Client: The target is the transcription regulator TrmB N-terminal domain-containing protein.

Target sequence: MKDYCAVWTRTLKTLYNLTDNDAKVFNTLCNECEATVESIAELLHKDRSVVQKSIKKLMDHGLVVRDSIVCEKGRYYVYRLPSQTKLRKQVLSRLRTFNQEVKNVLDILNRNT

Starting antibody Fv, numbered sequentially along each chain: VH: QVQLQESGAEVMKPGASVKISCKATGYTFKFYDIEWMKQRPGGGLEYIGEIDPRDGDTYYNEKFKGKATFTADTSSNTAYMQLSSLTSEDSAVYYCARDDGSLGYWGQGTTLTVSS VL: DIELTQSPATLSVTPGDSVSLSCRASQSVLFFLHWYQQKSHEPPRLLIKYISIRESGIPSRFSGSGSGTDFTLSINSVETEDFGMYFCGQLLDDPLTFGGGTKLEIK

Predicted complex (target, then binder):
Amino acid sequence: MKDYCAVWTRTLKTLYNLTDNDAKVFNTLCNECEATVESIAELLHKDRSVVQKSIKKLMDHGLVVRDSIVCEKGRYYVYRLPSQTKLRKQVLSRLRTFNQEVKNVLDILNRNT
Amino acid sequence: QVQLQESGAEVMKPGASVKISCKATGYTFKFYDIEWMKQRPGGGLEYIGEIDPRDGDTYYNEKFKGKATFTADTSSNTAYMQLSSLTSEDSAVYYCARDDGSLGYWGQGTTLTVSS
Amino acid sequence: DIELTQSPATLSVTPGDSVSLSCRASQSVLFFLHWYQQKSHEPPRLLIKYISIRESGIPSRFSGSGSGTDFTLSINSVETEDFGMYFCGQLLDDPLTFGGGTKLEIK
Repeated sequence: MKDYCAVWTRTLKTLYNLTDNDAKVFNTLCNECEATVESIAELLHKDRSVVQKSIKKLMDHGLVVRDSIVCEKGRYYVYRLPSQTKLRKQVLSRLRTFNQEVKNVLDILNRNT
Repeated sequence: QVQLQESGAEVMKPGASVKISCKATGYTFKFYDIEWMKQRPGGGLEYIGEIDPRDGDTYYNEKFKGKATFTADTSSNTAYMQLSSLTSEDSAVYYCARDDGSLGYWGQGTTLTVSS
Repeated sequence: DIELTQSPATLSVTPGDSVSLSCRASQSVLFFLHWYQQKSHEPPRLLIKYISIRESGIPSRFSGSGSGTDFTLSINSVETEDFGMYFCGQLLDDPLTFGGGTKLEIK
């Protein structure tokens, strides 16, 4: 078990307004290095569709990436986190966006004194 | 279990180039970036840069651009750093480390001595 | 570049003393602050990661605290094997940076 995964999961849950399911999927990938939807669903005791919804949301935020594996009977997907460097850069980018959003709100409030 | 084994100490002349290797064992090499650090005698640690073995993506500290070049060979689980145009200022111990978010695993260090 | 300033530069103590080492960042490093020990002719050894999480195998006499820009490494009841150099490092933003170190030496 990677104990830093809990710190990452708590921080990202707050920063990206993730659900408990989203956070559990992220934490699973942090600990497993890479996984399929099926293995995540088995580990979490959840339906595949619930896991896939969370994966899509995490991918939309850039917190999860997908590798395509081609085999004789088609293709399947393996999910993982970005590298620590790329994950840190995503967090910095999100913080900068959030700070700008807060600044914009404060500017509006100051105009409406 | 996780181990980073660096190449041996080097004695070089000014103007030469040297290539330091960092062989990884005990984990899946492509999952973690390799960071490179410099430490002069009695000095602190300086970050040189990093390489992502999965896609070859690199970052170089501006201070070391043109000095250091990183490569990685996933077939041999080895990262390399080349230092060019050596001067006495390049004399130091060089470390590789695995970027697991905290740099938990370091090579033993490669001592480079540049003298005429 | 995010500058890390460590103080004091040297701490002279007797085994059994408790000590605190300071690390201050020029800007927030969030929770990406780590502590390393280095003995002569050895690579750095990770002690504490993410401000306060002890690395596996690190004795419980080591603890970390702080937030944002101000961080502390505490050693309760220093043992003879604890003497050496201690560095903080930030792994939030490139270039990654380290403090200048605190030397813990026998009095």

Consultant: Structures and outcomes here come from a prediction model, and real binding may differ.

Client: The first mutant swaps H:tyrosine 32 to tryptophan. The tyrosine hydrogen-bonds to target Lys2. What happens?

Consultant: The swap is predicted to impair binding. Tryptophan only grazes target Tyr4 and Cys33, and the salt bridge from L:Lys49 to target Asp3 disappears. Losing the hydroxyl and adding bulk probably both hurt.

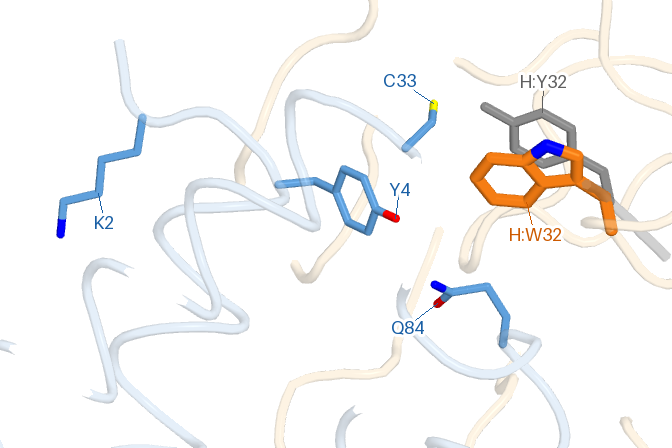
H:Tyrosine 32 to tryptophan near target Lys2, Tyr4 and Cys33, with the old side chain gray, the new orange and the target blue. These views use one predicted model apiece and draw its polar contacts as dashes; the text goes by what most predictions agree on, which may be fewer bonds.

Client: What about H:lysine 30 to arginine, H:glutamate 50 to arginine, L:isoleucine 51 to threonine and L:leucine 96 to methionine? The glutamate hydrogen-bonds to target Thr85, the leucine brushes target Arg88, and the others lack steady contacts.

Consultant: Predicted affinity increases, making this the template, the design that later swaps build on. H:Arg30 forms a salt bridge with target Glu34, and L:Tyr50 gains a hydrogen bond to target Gln84. These may outweigh placing H:Arg50 near the like-charged target Lys89, though no swap is isolated.

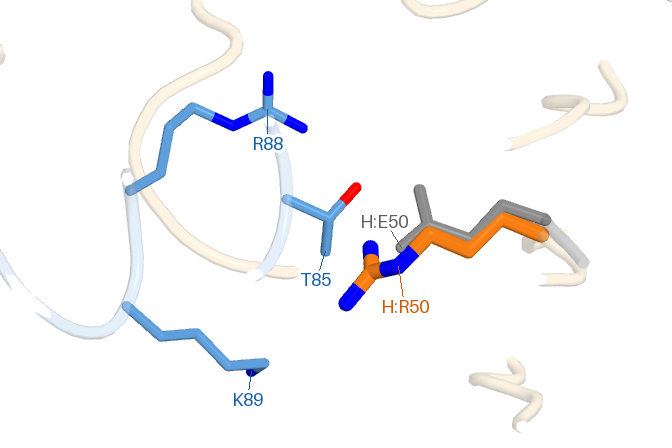
H:Glutamate 50 to arginine beside target Thr85, Arg88 and Lys89.

Client: Take H:phenylalanine 31 to aspartate, H:arginine 50 to glutamate, H:aspartate 100 to tyrosine and L:aspartate 94 to phenylalanine. On the target, H:Phe31 rests against Cys33 and Glu34, H:Arg50 against Thr85; H:Asp100 skims Tyr4 and Gln84, and L:Asp94 pairs with Lys89.

Consultant: The modelled interface deteriorates. Both new aromatic rings find packing, but H:Asp31 has no steady partner, and salt bridges to target Glu34, Asp3 and Lys89 vanish. Those losses probably outweigh the gains.

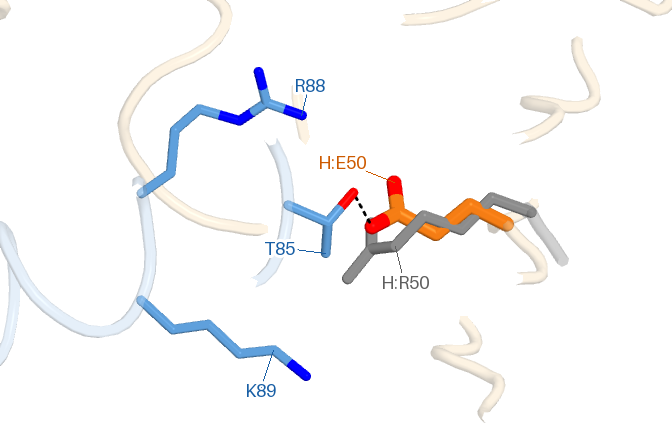
H:Arginine 50 to glutamate beside target Thr85, Arg88 and Lys89.

Client: And H:phenylalanine 31 to serine, H:arginine 50 to glutamate, L:isoleucine 53 to lysine and L:methionine 96 to threonine? The isoleucine grazes target Asp3 and Val7, the methionine target Arg88.

Consultant: These are predicted to be tolerated, so the template stays. The pose shifts: H:Ser31 bonds backbone to backbone with target Gln84, and H:Glu50 pairs with target Lys89. Lost contacts with target Glu34 and Trp8 may cancel these gains.

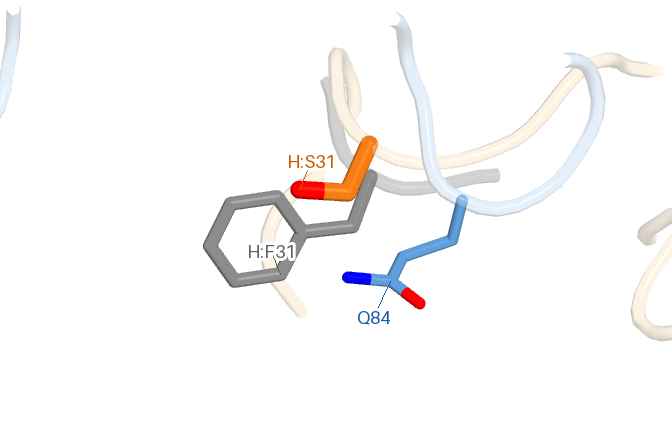
H:Phenylalanine 31 to serine near target Gln84, with the old binder laid onto the new pose.

Client: Consider H:aspartate 33 to tyrosine, H:aspartate 99 to glycine, L:tyrosine 50 to aspartate and L:arginine 54 to leucine. Both aspartates hydrogen-bond to target Thr85, and H:Asp99 also pairs with target Arg88. The tyrosine contacts target Tyr4 and Gln84; the arginine skims target Asp3.

Consultant: The combination is predicted to be severely damaging, leaving no reliable pose. Removing the acidic anchors around target Thr85 and Arg88 is a plausible cause, as is losing the tyrosine ring.

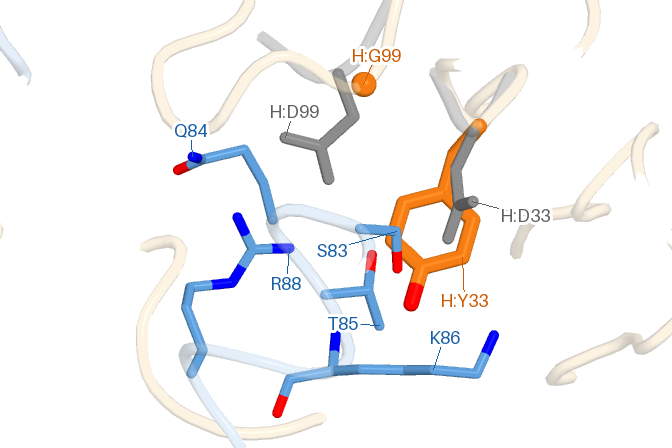
H:Aspartate 33 to tyrosine and H:aspartate 99 to glycine, overlaid on the earlier pose near target Thr85 and Arg88.

Client: How does H:aspartate 57 to glutamine fare? The aspartate lightly touches target Lys86.

Consultant: Predicted affinity is essentially unchanged, and the template stays. Glutamine makes the same marginal contact, so charge here seems dispensable, perhaps because H:Asp52 and H:Asp55 already pair with that lysine.

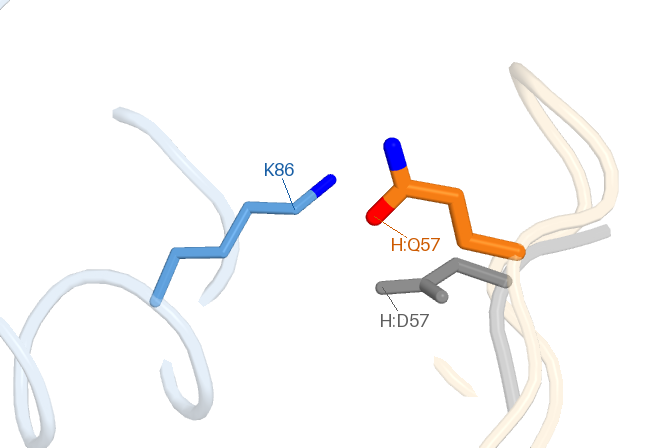
H:Aspartate 57 to glutamine beside target Lys86.

Client: What of H:aspartate 55 to serine, H:aspartate 100 to serine, L:lysine 49 to valine and L:aspartate 93 to glutamate? H:Asp55 pairs with target Lys86 and L:Lys49 with target Asp3, while L:Asp93 leans on target Leu92.

Consultant: Predicted affinity decreases sharply, and the binder cannot be placed with confidence. Serine and valine cannot form those salt bridges, which may explain it.

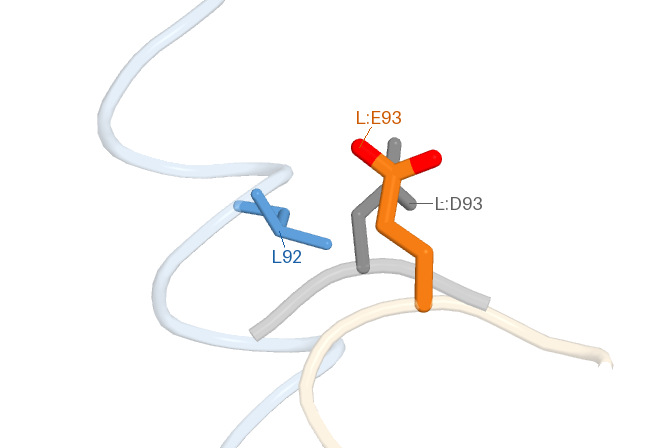
L:Aspartate 93 to glutamate beside target Leu92.

Client: Suppose we combine H:aspartate 100 to threonine, L:lysine 49 to serine, L:isoleucine 53 to arginine and L:aspartate 93 to isoleucine, at positions facing target Tyr4, Asp3, Val7 and Leu92.

Consultant: That is predicted to impair binding. H:Thr100 packs against target Tyr4, and L:Arg53 bonds to the backbone of target Asp3 but approaches the like-charged target Arg10. That repulsion, the missing Asp3 salt bridge and looser contact with target Leu92 could all contribute.

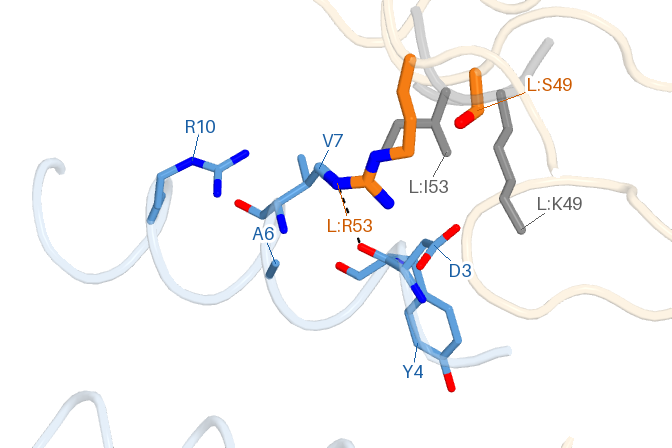
L:Isoleucine 53 to arginine and L:lysine 49 to serine near target Asp3, Val7 and Arg10.

Client: Another mutant has H:phenylalanine 31 to proline, H:aspartate 99 to glycine, H:aspartate 100 to arginine and L:leucine 92 to proline. H:Asp99 holds target Thr85 and Arg88; the leucine brushes target Arg88 and Leu92.

Consultant: The modelled interface deteriorates drastically, with no dependable pose. Target Arg88 loses its acidic partner, and the prolines may distort their loops; the causes cannot be separated.

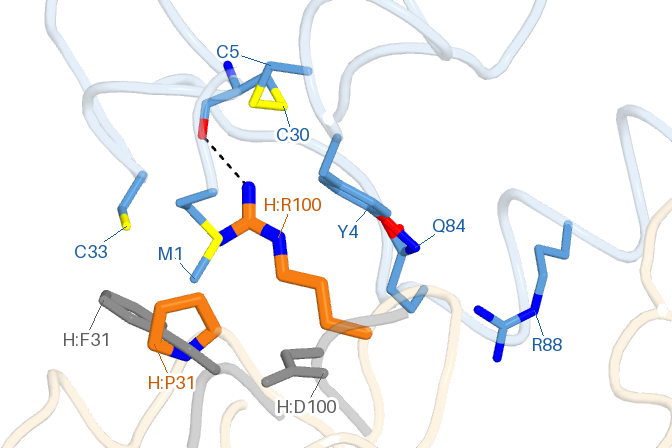
H:Aspartate 100 to arginine and H:phenylalanine 31 to proline near target Tyr4, Cys33, Gln84 and Arg88.

Client: How about H:phenylalanine 31 to aspartate, H:aspartate 55 to glutamate, H:aspartate 100 to tyrosine and L:leucine 92 to asparagine? H:Asp55 is a partner of target Lys86.

Consultant: These are predicted to be very damaging, and no convincing pose emerges. An earlier mutant kept a pose with H:Asp31 and H:Tyr100, so suspicion falls tentatively on the longer acid at H:55 or the polar residue at L:92.

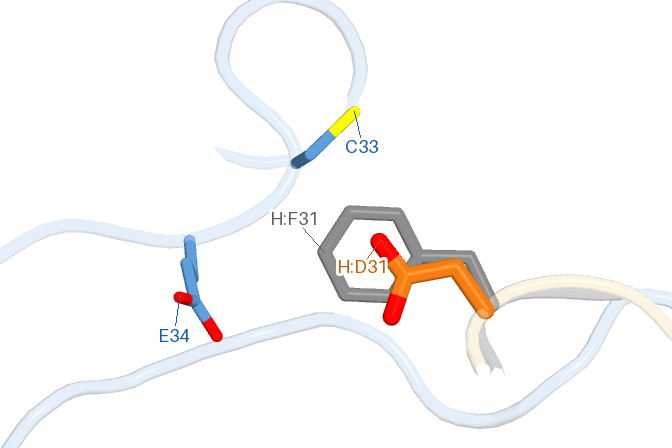
H:Phenylalanine 31 to aspartate, overlaid on the earlier pose near target Cys33 and Glu34.

Client: Now take H:glycine 101 to serine, L:tyrosine 50 to leucine, L:leucine 91 to tyrosine and L:aspartate 93 to serine. The glycine skims target Gln84 and Arg88, the tyrosine contacts target Tyr4 and Gln84, and L:Leu91 hydrogen-bonds to target Arg88 through its backbone.

Consultant: Predicted affinity decreases steeply, and the placement becomes uncertain. Larger side chains at H:101 and L:91 might crowd target Arg88.

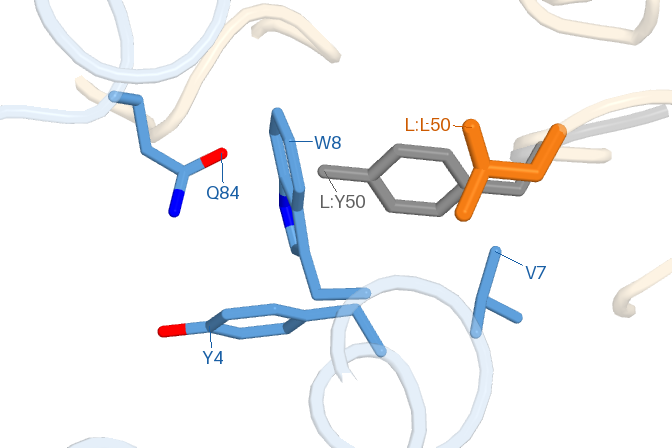
L:Tyrosine 50 to leucine, overlaid on the earlier pose near target Tyr4, Trp8 and Gln84.

Client: What follows from H:phenylalanine 31 to valine, H:arginine 50 to serine, H:aspartate 52 to asparagine and H:arginine 54 to lysine? H:Asp52 pairs with target Lys86; H:Arg54 pairs with target Asp67 and lies against target Arg80.

Consultant: The modelled interface deteriorates. H:Lys54 preserves the arginine's contacts, but H:Asn52 cannot form the salt bridge, H:Ser50 loses target Thr85, and H:Val31 only grazes the surface. These losses probably add up.

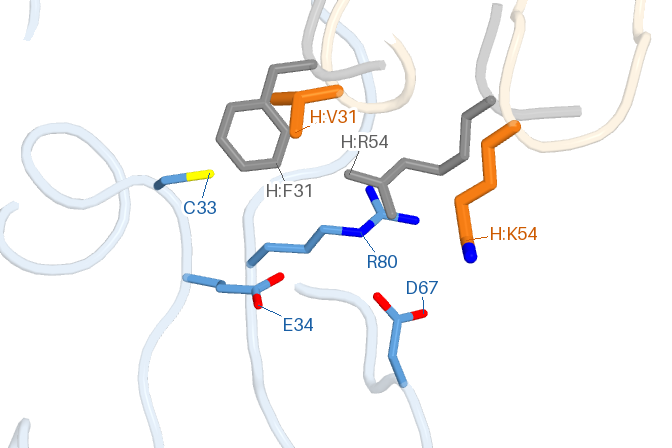
H:Arginine 54 to lysine and H:phenylalanine 31 to valine near target Cys33, Glu34, Asp67 and Arg80.

Client: And L:leucine 91 to arginine alone? Its backbone bonds to target Arg88.

Consultant: This swap is predicted to be severely damaging, with no trustworthy pose. A long, positive side chain probably crowds or repels target Arg88. Crowding would also fit the tyrosine-containing mutant.

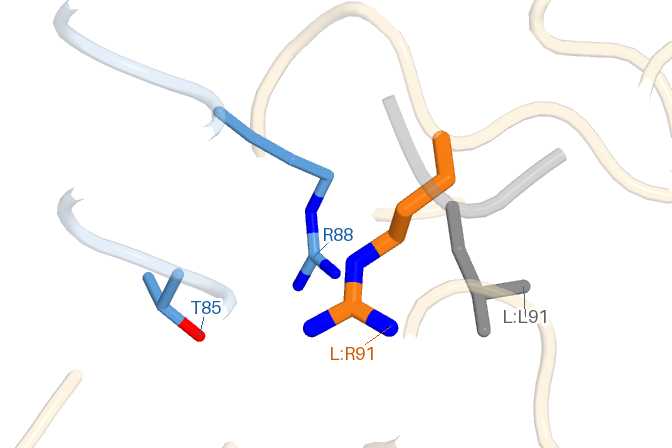
L:Leucine 91 to arginine near target Thr85 and Arg88.

Client: What about returning L:threonine 51 to isoleucine? The threonine has no steady target contact.

Consultant: The reversal is predicted to be advantageous and becomes the template. Isoleucine has no steady contact either, so contacts do not explain the gain.

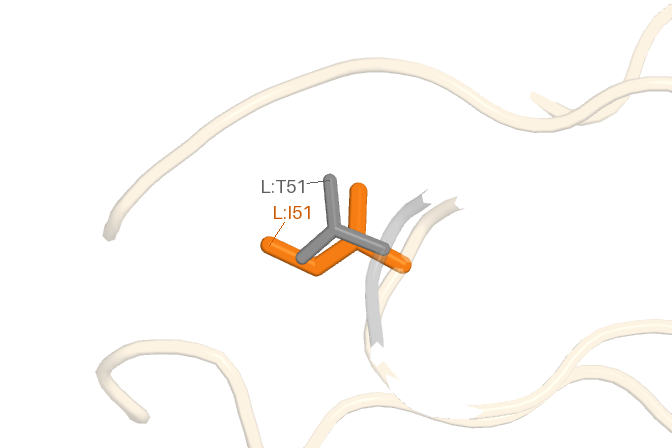
L:Threonine 51 to isoleucine, with no target residue close enough to draw.

Client: Consider H:arginine 30 to lysine, H:phenylalanine 31 to asparagine, H:arginine 50 to threonine and L:aspartate 94 to leucine. On the target, H:Arg30 pairs with Glu34 and L:Asp94 with Lys89; H:Phe31 covers Cys33 and Glu34, and H:Arg50 meets Thr85 near Lys89.

Consultant: The modelled interface improves, and this becomes the template. Both salt bridges go, but H:Thr50 packs against target Thr85 without repelling Lys89. H:Asp33 gains a hydrogen bond to target Ser83, H:Glu35 one to target Thr85, and L:Tyr50 packs against target Trp8. A closer fit around Thr85 may be responsible, though no single swap can take credit.

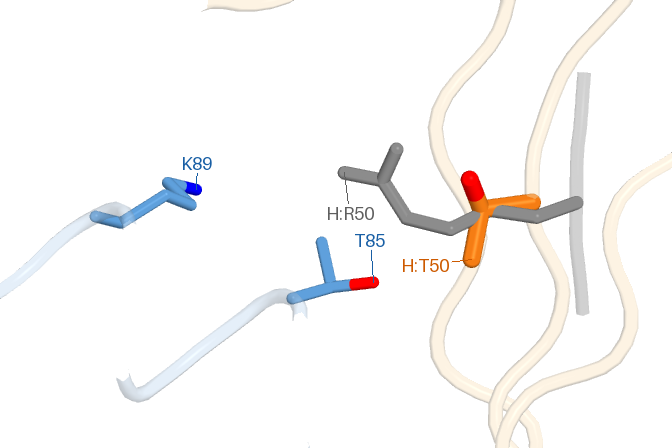
H:Arginine 50 to threonine beside target Thr85 and Lys89.

Client: And L:tyrosine 50 to leucine by itself? The tyrosine lies against target Tyr4 and Trp8, hydrogen-bonding to the latter.

Consultant: Predicted affinity decreases. Leucine reaches target Tyr4 and Val7 but not Trp8, and neighboring contacts go, including the salt bridge from L:Lys49 to target Asp3. The ring and hydroxyl probably help seat this region.

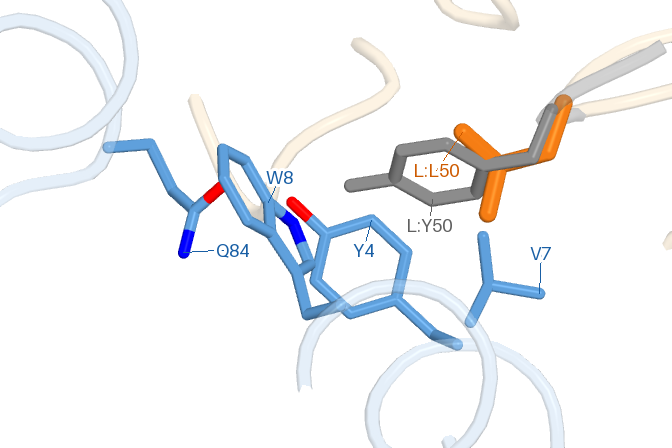
L:Tyrosine 50 to leucine near target Tyr4, Val7 and Trp8.

Client: Which design is best overall?

Consultant: The current template, predicted to bind far better than the start. It carries H:phenylalanine 31 to asparagine, H:glutamate 50 to threonine, L:aspartate 94 to leucine and L:leucine 96 to methionine.

Final sequence: VH: QVQLQESGAEVMKPGASVKISCKATGYTFKNYDIEWMKQRPGGGLEYIGTIDPRDGDTYYNEKFKGKATFTADTSSNTAYMQLSSLTSEDSAVYYCARDDGSLGYWGQGTTLTVSS VL: DIELTQSPATLSVTPGDSVSLSCRASQSVLFFLHWYQQKSHEPPRLLIKYISIRESGIPSRFSGSGSGTDFTLSINSVETEDFGMYFCGQLLDLPMTFGGGTKLEIK

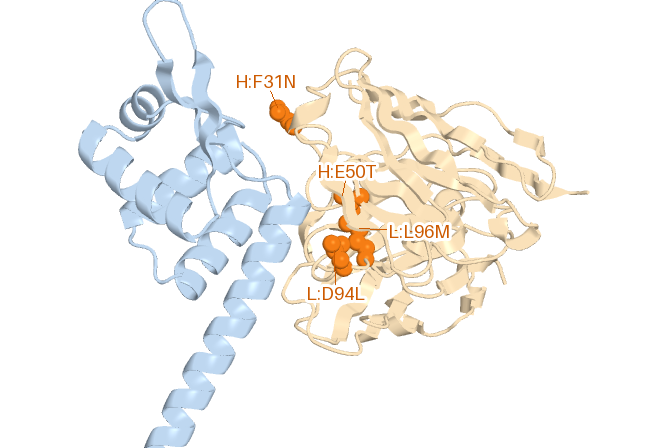
The final complex, with the target pale blue, the binder pale orange and side chains differing from the start as orange spheres.

Client: So what does this target want?

Consultant: The predictions favor acidic residues facing its helical stretch around Thr85: H:Asp33 and H:Glu35 for Thr85 itself, H:Asp52 and H:Asp55 for target Lys86, and H:Asp99 for target Arg88, with a compact, neutral threonine at H:50. Positive side chains at H:54 and L:49 suit target Asp67 and Asp3.

They also favor aromatic L:Phe31, L:Phe32 and L:Tyr50 against the target helix bearing Tyr4, Val7 and Trp8, leucines at L:30 and L:92 against target Leu95 and Leu92, and isoleucine at L:51. Much of this rests on contacts and combined swaps, while the salt bridges to target Glu34 and Lys89 appear expendable. The predictions disfavor stripping the central acids, tryptophan at H:32, leucine at L:50 and, especially, arginine at L:91 beside target Arg88.